# Mutating a helical minibinder against an oomycete ADF-H domain

The target was an oomycete protein containing an actin-depolymerizing factor homology (ADF-H) domain, and its sequence may represent only that domain. The site combined a helix, neighbouring loops, a short stretch of strand and part of another helix.

Target sequence: MAEPHLKTAGVPKYIRPQEDVPTNAIAPTAEVAAAFKQLKMRRAHRFVLFKIDGAAINVDAAGPPTASFADFMHALPDSDCRYAVYDHEFLTADGRKSSKLFFVTWYFKMAYTHAKSTIRAVCDGALDVNANSKSEIEQAMGVSAGGNASDSDSDFDD

Starting binder: SERRRRIRIAIEQAEEALEMNQRGLRFLRNAEEASALSPETREARIRDTKEEIEEIERYIERLRAA

Computed backbone of the complex, before any changes:
């Protein structure tokens, strides 16, 4: 029996959803979990971007462990949505390295709002940041304004 | 009920998205704050954000009437 050719746009074609109750068919791939684990457990990436592509959340890009905050900000697209994880490193008062892990929701289309819980289940232990502008990210992470074109570090890293 | 709970959650998620899009629109309308974007990109994002706000508002209205 031939399966009908399904062209998914992030919405199931064979399930008749309740008219007034949303269903979420968009789920992260195994590569998303793997990339997050590499960042969190192995520090193999400074950041990872994820995007919705049809019915899946895929890895879009990953920054090396040497990537700067400015590199992360440059990776965020001007006209599209992303989820991201970013490993924000800082020095404690006694000069030792420490870090905070952030989960960034960059722009807010309905698909990303509906799917957020599925990827948050995979990307656990990160602090939420919701942002429509780079200044909102800077404020949330305690990084000085102008992180793209200037060397800015946060004075509010707690 | 389970249906009413799912509707409440959907409204909360939609209201969060609405607030974020409204904040985004305020940012985009300030040409100095949004100066890192090309004029074409800024205009396209304004249009897209307005459309998204309208879609979210209609969605919330439908959920509240349910």
């Amino acid at each position: 029996m031939a399966e009908p050719h399904l062209k998914t746009a992030g919405v199931p074609k064979y399930i008749r959803p309740q008219e007034d109750v949303p269903t979420n068919a968009i789920a992260p791939t195994a590569e998303v979990a793997a990339a997050f684990k590499q960042l969190k457990m192995r520090r193999a990436h400074r950041f990872v971007l994820f995007k919705i592509d049809g019915a899946a959340i895929n890895v879009d890009a990953a920054g090396p462990p040497t990537a700067s905050f400015a590199d992360f900000m440059h990776a965020l697209p001007d006209s599209d949505c992303r989820y991201a994880v970013y490993d924000h490193e800082f020095l404690t008062a006694d000069g030792r390295k420490s870090s905070k892990l952030f989960f960034v929701t960059w722009y807010f289309k309905m698909a990303y709002t509906h799917a957020k819980s599925t990827i948050r289940a995979v990307c656990d232990g990160a602090l939420d940041v919701n942002a429509n502008s780079k200044s909102e990210i800077e404020q949330a992470m305690g990084v000085s304004a102008g992180g793209n074109a200037s060397d800015s570090d946060s004075d509010f890293d707690d | 009920s389970e249906r009413r709970r799912r509707i409440r959650i959907a409204i909360e998620q939609a209201e969060e998205a609405l607030e974020m899009n409204q904040r985004g629109l305020r940012f985009l309308r300030n040409a100095e704050e949004a100066s890192a974007l090309s004029p074409e990109t800024r205009e396209a994002r304004i249009r897209d954000t307005k459309e998204e706000i309208e879609e979210i508002e209609r969605y919330i209205e439908r959920l509240r009437a349910a």

The 66-residue binder had two helices. The first ran past target Thr113, Phe108 and Asn130 towards Glu136, while the second lay against target Asp78, Lys109 and Met110. Every structure and every effect on binding described here was computed by a prediction model, not measured.

## Round 1: Ala66Val

Ala66Val changed the binder's last residue, which made no lasting contact with the target. The predicted effect on binding was essentially nil, and the starting design remained the incumbent, the best so far. Valine found no partner either. Binder Arg23 gained a hydrogen bond to the backbone of target Asn130, without evident benefit.

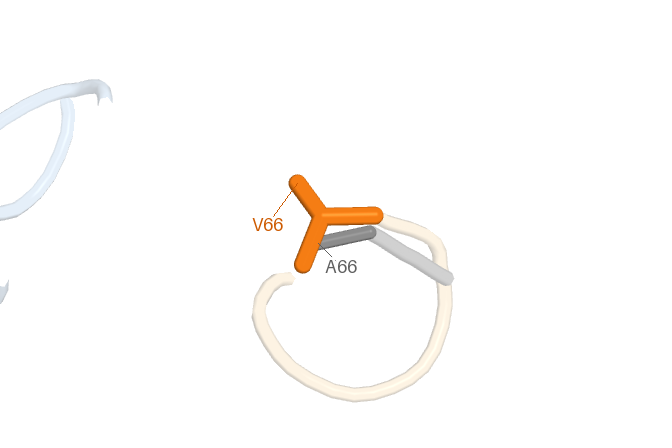
Ala66Val, with the old side chain gray and the new one orange; target residues, blue in close-ups, are too distant to appear. The close-ups each come from a single predicted structure, whose polar contacts are dashed; the text follows the consensus of the predictions, so the two can differ.

## Round 2: Gly24His

Gly24His added a side chain where the first helix just grazed target Asn132. The variant was predicted to associate less readily than the incumbent. It could not be placed reliably on the target, perhaps because there was too little room for a ring.

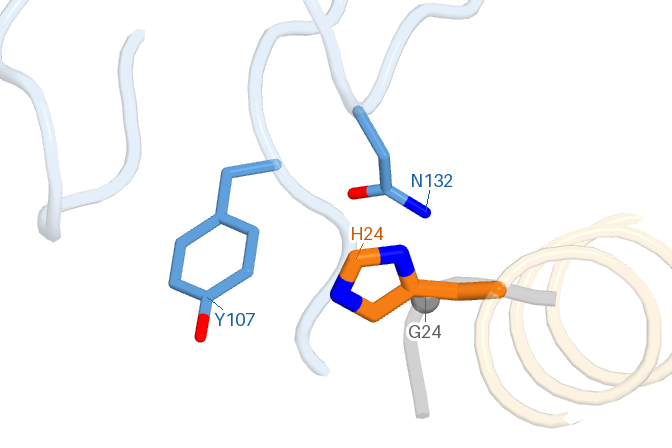
Gly24His beside target Tyr107 and Asn132.

## Round 3: Arg23Asn and Thr41His

Arg23Asn replaced the salt-bridge partner of target Glu136, and Thr41His enlarged a residue that brushed target Asp78 and Ser79. In predicted binding, the pair underperformed the incumbent. No dependable complex emerged. Losing the charge pair was a plausible cause, although the histidine may have contributed.

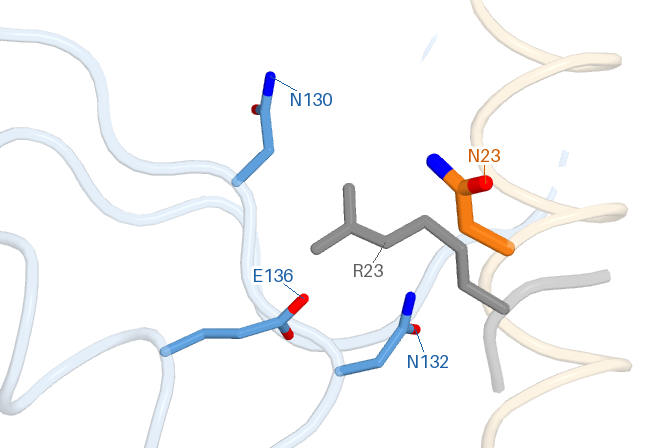
Arg23Asn with target Asn130, Asn132 and Glu136.

## Round 4: Ala17Phe

Binder Ala17 rested its methyl group against target Thr113. Applied here, Ala17Phe yielded a looser predicted binder. Its position on the target was uncertain, and I suspect the helix approached too closely to accommodate a phenyl ring.

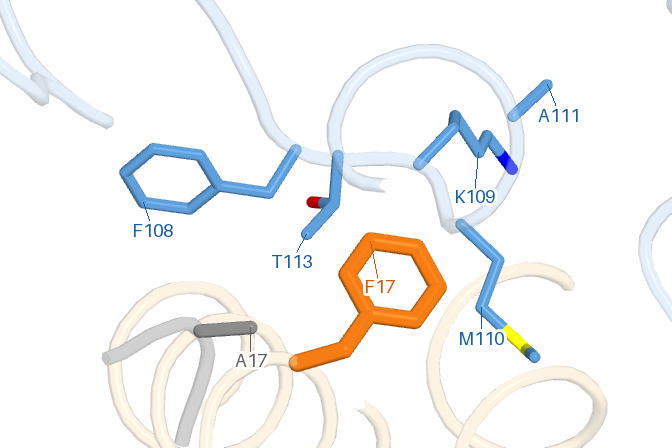
Ala17Phe among target Phe108, Lys109, Met110 and Thr113.

## Round 5: Gln13Lys

Binder Gln13 only skimmed target Thr113 and His114. Upon Gln13Lys, the complex was predicted to form far more readily, and this variant became the incumbent.

The binder shifted, with Lys13 lying against target His114 and hydrogen bonding to its backbone. Lysine offers a long aliphatic stem for packing and a charged tip well suited to a carbonyl oxygen. That combination apparently outweighed the loss of a hydrogen bond from binder Arg45 to the backbone of target Asn132.

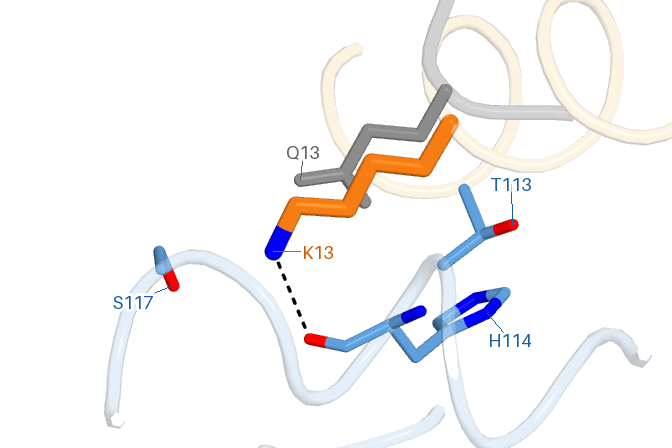
Gln13Lys alongside target Thr113, His114 and Ser117.

## Round 6: Phe27Arg

Phe27Arg replaced a ring that leaned on target Ser133. The binding prediction was a large loss against the new incumbent. With no reliable bound arrangement to inspect, I can only infer that a flexible, charged chain substituted poorly for a flat nonpolar surface.

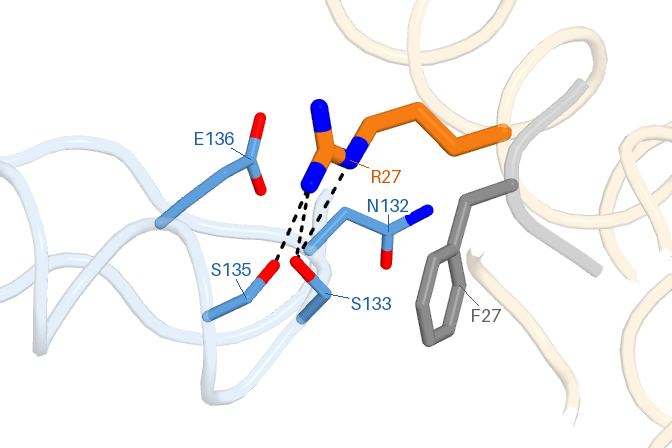
Phe27Arg near target Asn132, Ser133 and Glu136.

## Round 7: Leu37Tyr and Glu52Asp

Leu37Tyr enlarged a loop residue touching target Asp78. Glu52Asp shortened an acid that lay along target Lys109 and hydrogen bonded to the Met110 backbone. This variant was predicted to associate far less readily than the incumbent, and its placement was unresolved. Aspartate may have fallen short of the backbone, but the tyrosine could equally have been responsible.

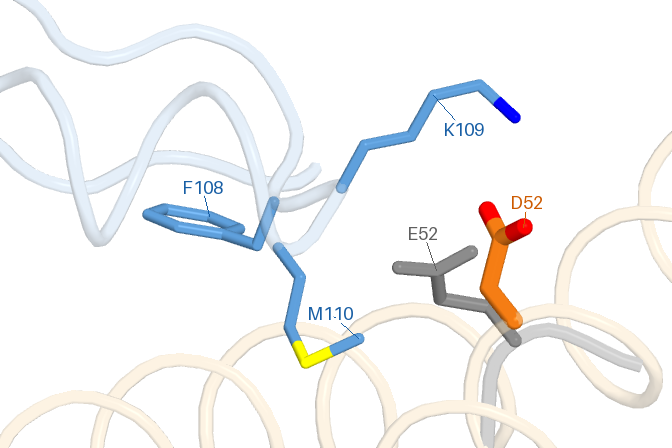
Glu52Asp, overlaid on the earlier pose, with target Phe108, Lys109 and Met110.

## Round 8: Met20Phe

Binder Met20 nestled against target Phe108 and Asn130, while its backbone hydrogen bonded to Asn132. The modelled binding of Met20Phe fell far below the incumbent's. No convincing pose was found. Both side chains are hydrophobic, so shape probably mattered: methionine can bend into spaces that exclude a rigid ring.

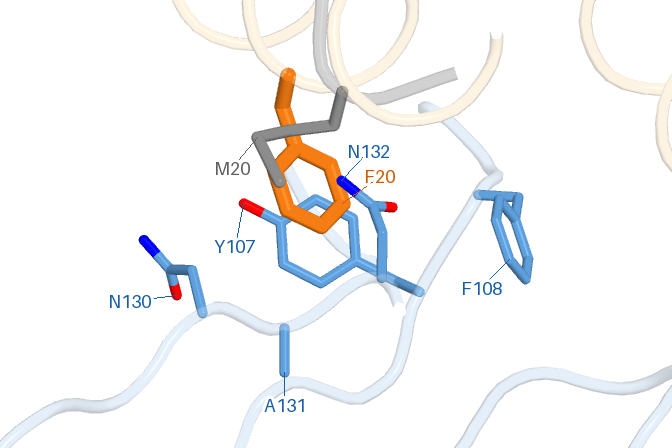
Met20Phe with target Tyr107, Phe108, Asn130 and Asn132.

## Round 9: Ala10Pro and Glu16Asp

Ala10Pro altered a contact with target Pro22, and Glu16Asp shortened a side chain at the fringe of target Thr113 and Asn130. Together they yielded a far looser predicted binder.

The binder moved, bringing its Pro10 onto target His114 and its Ile9 onto Met110 and His114, while its Tyr59 left His114. Binder Asp16 scarcely reached target Thr113. Proline lacks the amide hydrogen a helix needs and may have distorted this one, though its effect was not isolated.

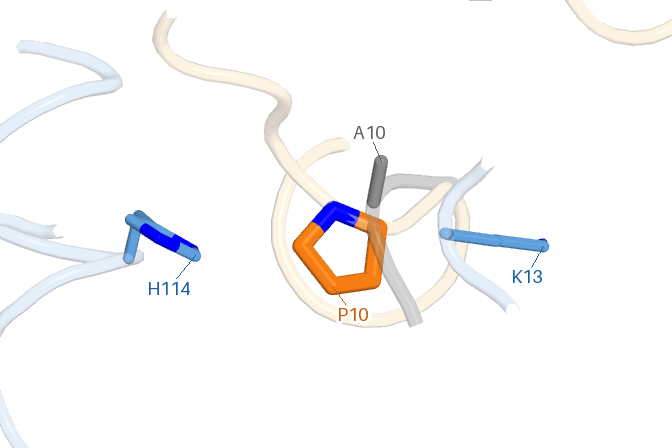
Ala10Pro with the target's Lys13 and His114.

## Round 10: Ala10Ile and Glu16Asp

Glu16Asp was next paired with Ala10Ile, again replacing the alanine against target Pro22. With these mutations, the complex was expected to form far less readily.

In a shifted pose, Ile10 met target Val11 and Asp16 had no steady partner. Contacts appeared elsewhere, including with target Pro12 and Pro17, but binder Lys13 lost target His114 and binder Met20 came off target Asn130. This looked like a poor exchange. Since this round and the previous one shared Glu16Asp, neither established that position 10 was at fault.

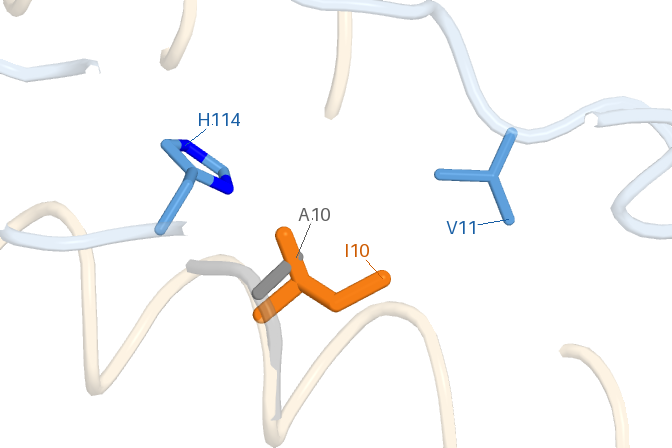
Ala10Ile with target Val11 and His114.

## Round 11: Ile7Trp and Lys13Leu

Ile7Trp enlarged a residue resting on target Val21, while Lys13Leu replaced the lysine bonded to target His114. The computed verdict on binding was a heavy loss. The binder repositioned, its Trp7 reaching target Ile15 and its Glu16 hydrogen bonding to target Asn130, but Leu13 merely grazed target Thr113. Leucine's side chain cannot donate a hydrogen bond, which may explain part of the decline.

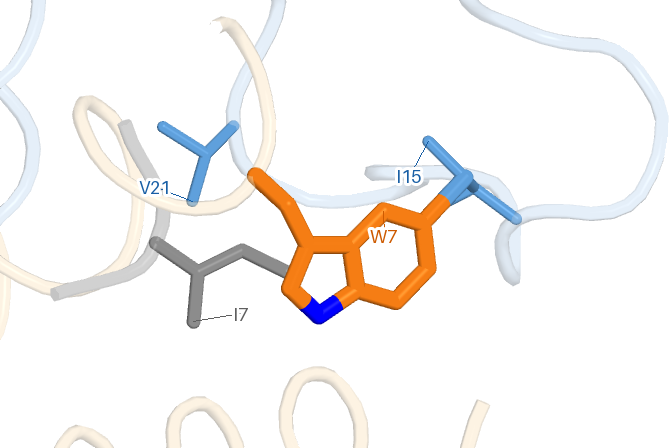
Ile7Trp beside target Ile15 and Val21.

## Round 12: Lys13Asp

Lys13Asp reversed the charge facing the backbone of target His114. The variant was predicted to associate much less readily than the incumbent. Asp13 settled against target Thr113, and binder Arg45 traded a hydrogen bond with target Tyr107 for one with the Asn132 backbone. A short carboxylate presumably had neither the reach nor the donor that the His114 carbonyl called for.

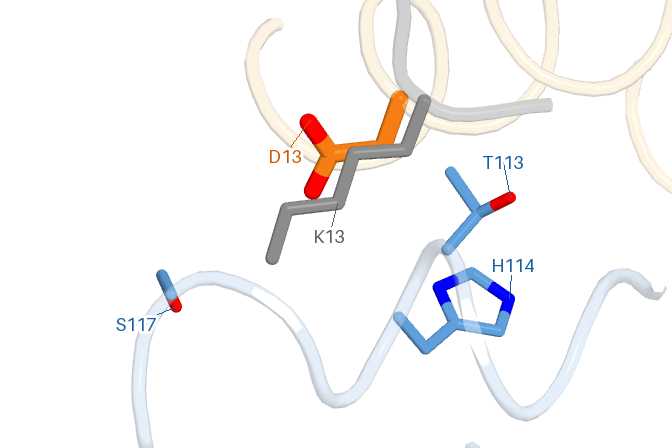
Lys13Asp with target Thr113, His114 and Ser117.

## Round 13: Ala14Ser and Glu52Val

Ala14Ser added a hydroxyl at a marginal contact with target His114, and Glu52Val removed the acid engaging target Lys109 and Met110. Predicted binding underperformed the incumbent's by a wide margin, with no trustworthy pose. Valine could not have reproduced glutamate's hydrogen bond, making it my main suspect, although the serine was not tested separately.

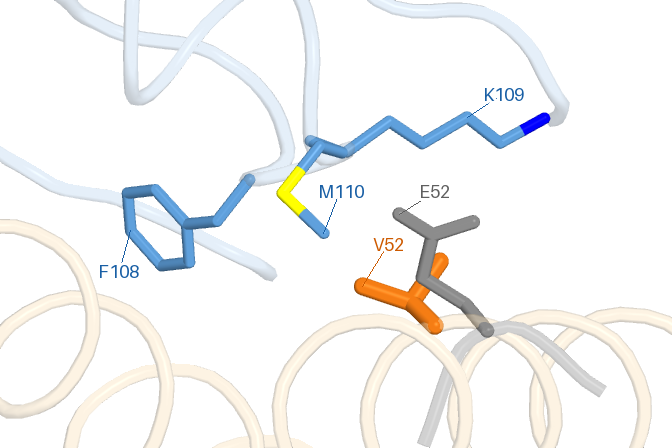
Glu52Val near target Phe108, Lys109 and Met110.

## Round 14: Lys13Ser

Lys13Ser put a small polar residue in place of the lysine contacting target His114. This yielded a much looser binder in the prediction. Ser13 hardly touched target Thr113 and His114, and binder Arg45 switched partners as in round 12. Serine can donate a hydrogen bond, as could the original glutamine, so lysine's advantage probably lay in its reach and positive charge.

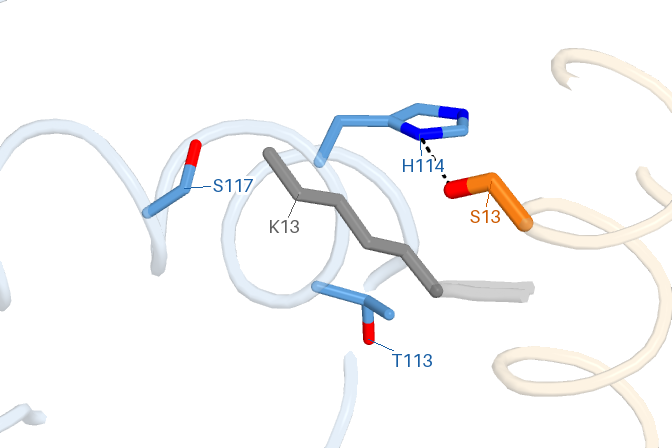
Lys13Ser with target Thr113, His114 and Ser117.

## Round 15: Glu52Lys

Glu52Lys reversed the charge beside target Lys109 and the Met110 backbone. Upon this mutation, the modelled complex formed far less readily and had no well-defined geometry. Repulsion from target Lys109 was plausible. More generally, all three replacements at position 52 gave up a carboxylate at glutamate's length, though only this one was tested alone.

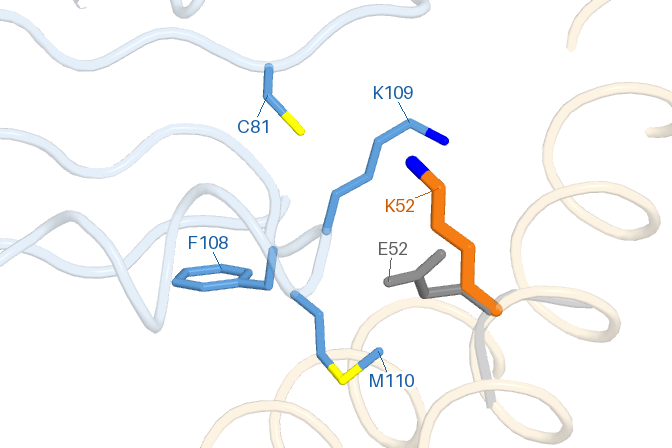
Glu52Lys, overlaid on the earlier pose, with target Cys81, Phe108, Lys109 and Met110.

## Round 16: Asn21Phe

Asn21Phe removed an amide that hydrogen bonded to the backbone of target Phe108. The predicted result for binding was a large loss. The binder could not be positioned with confidence, possibly because the ring both added bulk and left a backbone group without its partner.

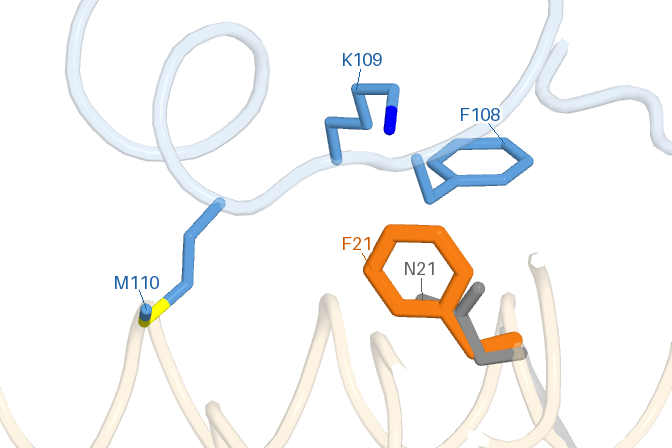
Asn21Phe, overlaid on the earlier pose, with target Phe108, Lys109 and Met110.

## Round 17: Arg23His and Thr41Asn

Arg23His changed the arginine paired with target Glu136, and Thr41Asn changed the threonine skirting target Asp78 and Ser79. The variant was expected to associate far less readily than the incumbent.

His23 made a hydrogen bond to target Glu136 in place of the salt bridge, while Asn41 remained peripheral. Histidine is mostly neutral, so this result and round 3 both suggested that the charge mattered, with the caveat that position 41 changed each time.

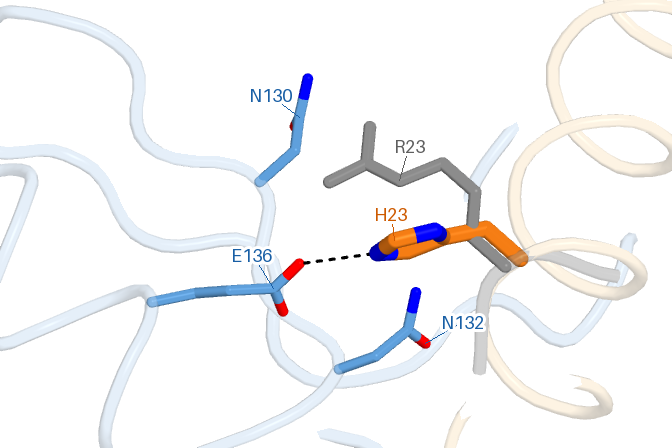
Arg23His with target Asn130, Asn132 and Glu136.

## Round 18: Glu16Trp and Glu55Tyr

Glu16Trp and Glu55Tyr replaced two acids with aromatics. The first glutamate had lightly touched target Thr113 and Asn130, the second target Met110. In predicted binding the variant outperformed the incumbent, and both mutations were carried forward alongside Lys13.

The pose adjusted, with Trp16 spreading across target Phe108, Thr113 and Asn130, and both Tyr55 and binder Ala14 meeting target Met110. Binder Lys13 kept its hydrogen bond to target His114 but no longer packed against it. The rings probably buried surface that the glutamates had left exposed, although neither mutation could be credited alone.

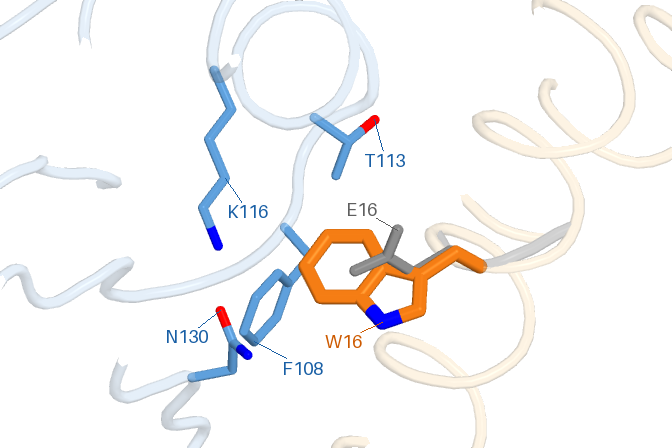
Glu16Trp with target Phe108, Thr113, Lys116 and Asn130.

## Round 19: Glu2Asp

Glu2Asp shortened a residue near the binder's amino terminus that had no persistent target contact. It yielded a binder predicted to be about equivalent to the incumbent, which was retained. Asp2 was likewise unengaged, consistent with a conservative change outside the interface.

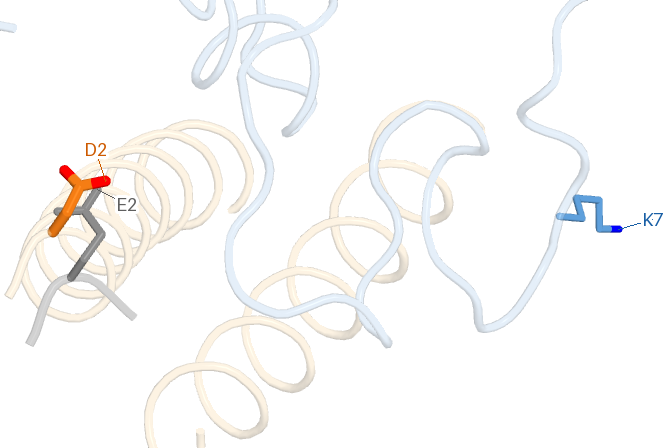
Glu2Asp with target Lys7.

## What the target asked of a binder

The best design came from round 18 and carried Gln13Lys, Glu16Trp and Glu55Tyr. It was predicted to bind far better than the starting design, with a confidently modelled interface.

Final binder: SERRRRIRIAIEKAEWALEMNQRGLRFLRNAEEASALSPETREARIRDTKEEIEYIERYIERLRAA

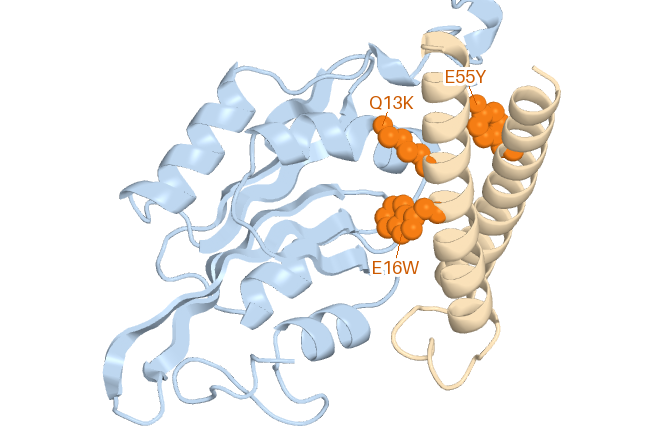
The final complex, with the target pale blue, the binder pale orange and the side chains that differ from the start as orange spheres.

The predictions favored a closely fitted centre around target Phe108, Met110 and Thr113. On the binder's first helix, that meant a small Ala17, a flexible Met20 and, as part of the aromatic pair with Tyr55, a broad Trp16. Binder Ala14, Tyr55, Ile56 and Tyr59 surrounded target Met110. Farther out, binder Phe27 covered target Ser133, while binder Leu37 and Arg45 met the target loop bearing Asp78 and Ser79.

They also favored polar side chains of the right length to reach the target's backbone: lysine at binder position 13 for His114, asparagine at 21 for Phe108, and glutamate at 52 for Met110. Complementary charges completed the final interface, with binder Glu52 bridging to target Arg16 and Lys109, and binder Arg23 to target Glu136.

The predictions disfavored the rings tried at binder positions 17, 20, 21 and 24, arginine at 27, and every variant that gave up Lys13, Arg23 or Glu52, although several of those carried a second mutation. Changing Ala10 while shortening Glu16 also fared badly, and mutations near the termini made little difference. Added bulk was best received at the loosely engaged positions 16 and 55, with the hydrogen bonds from Lys13, Asn21 and Glu52 kept intact.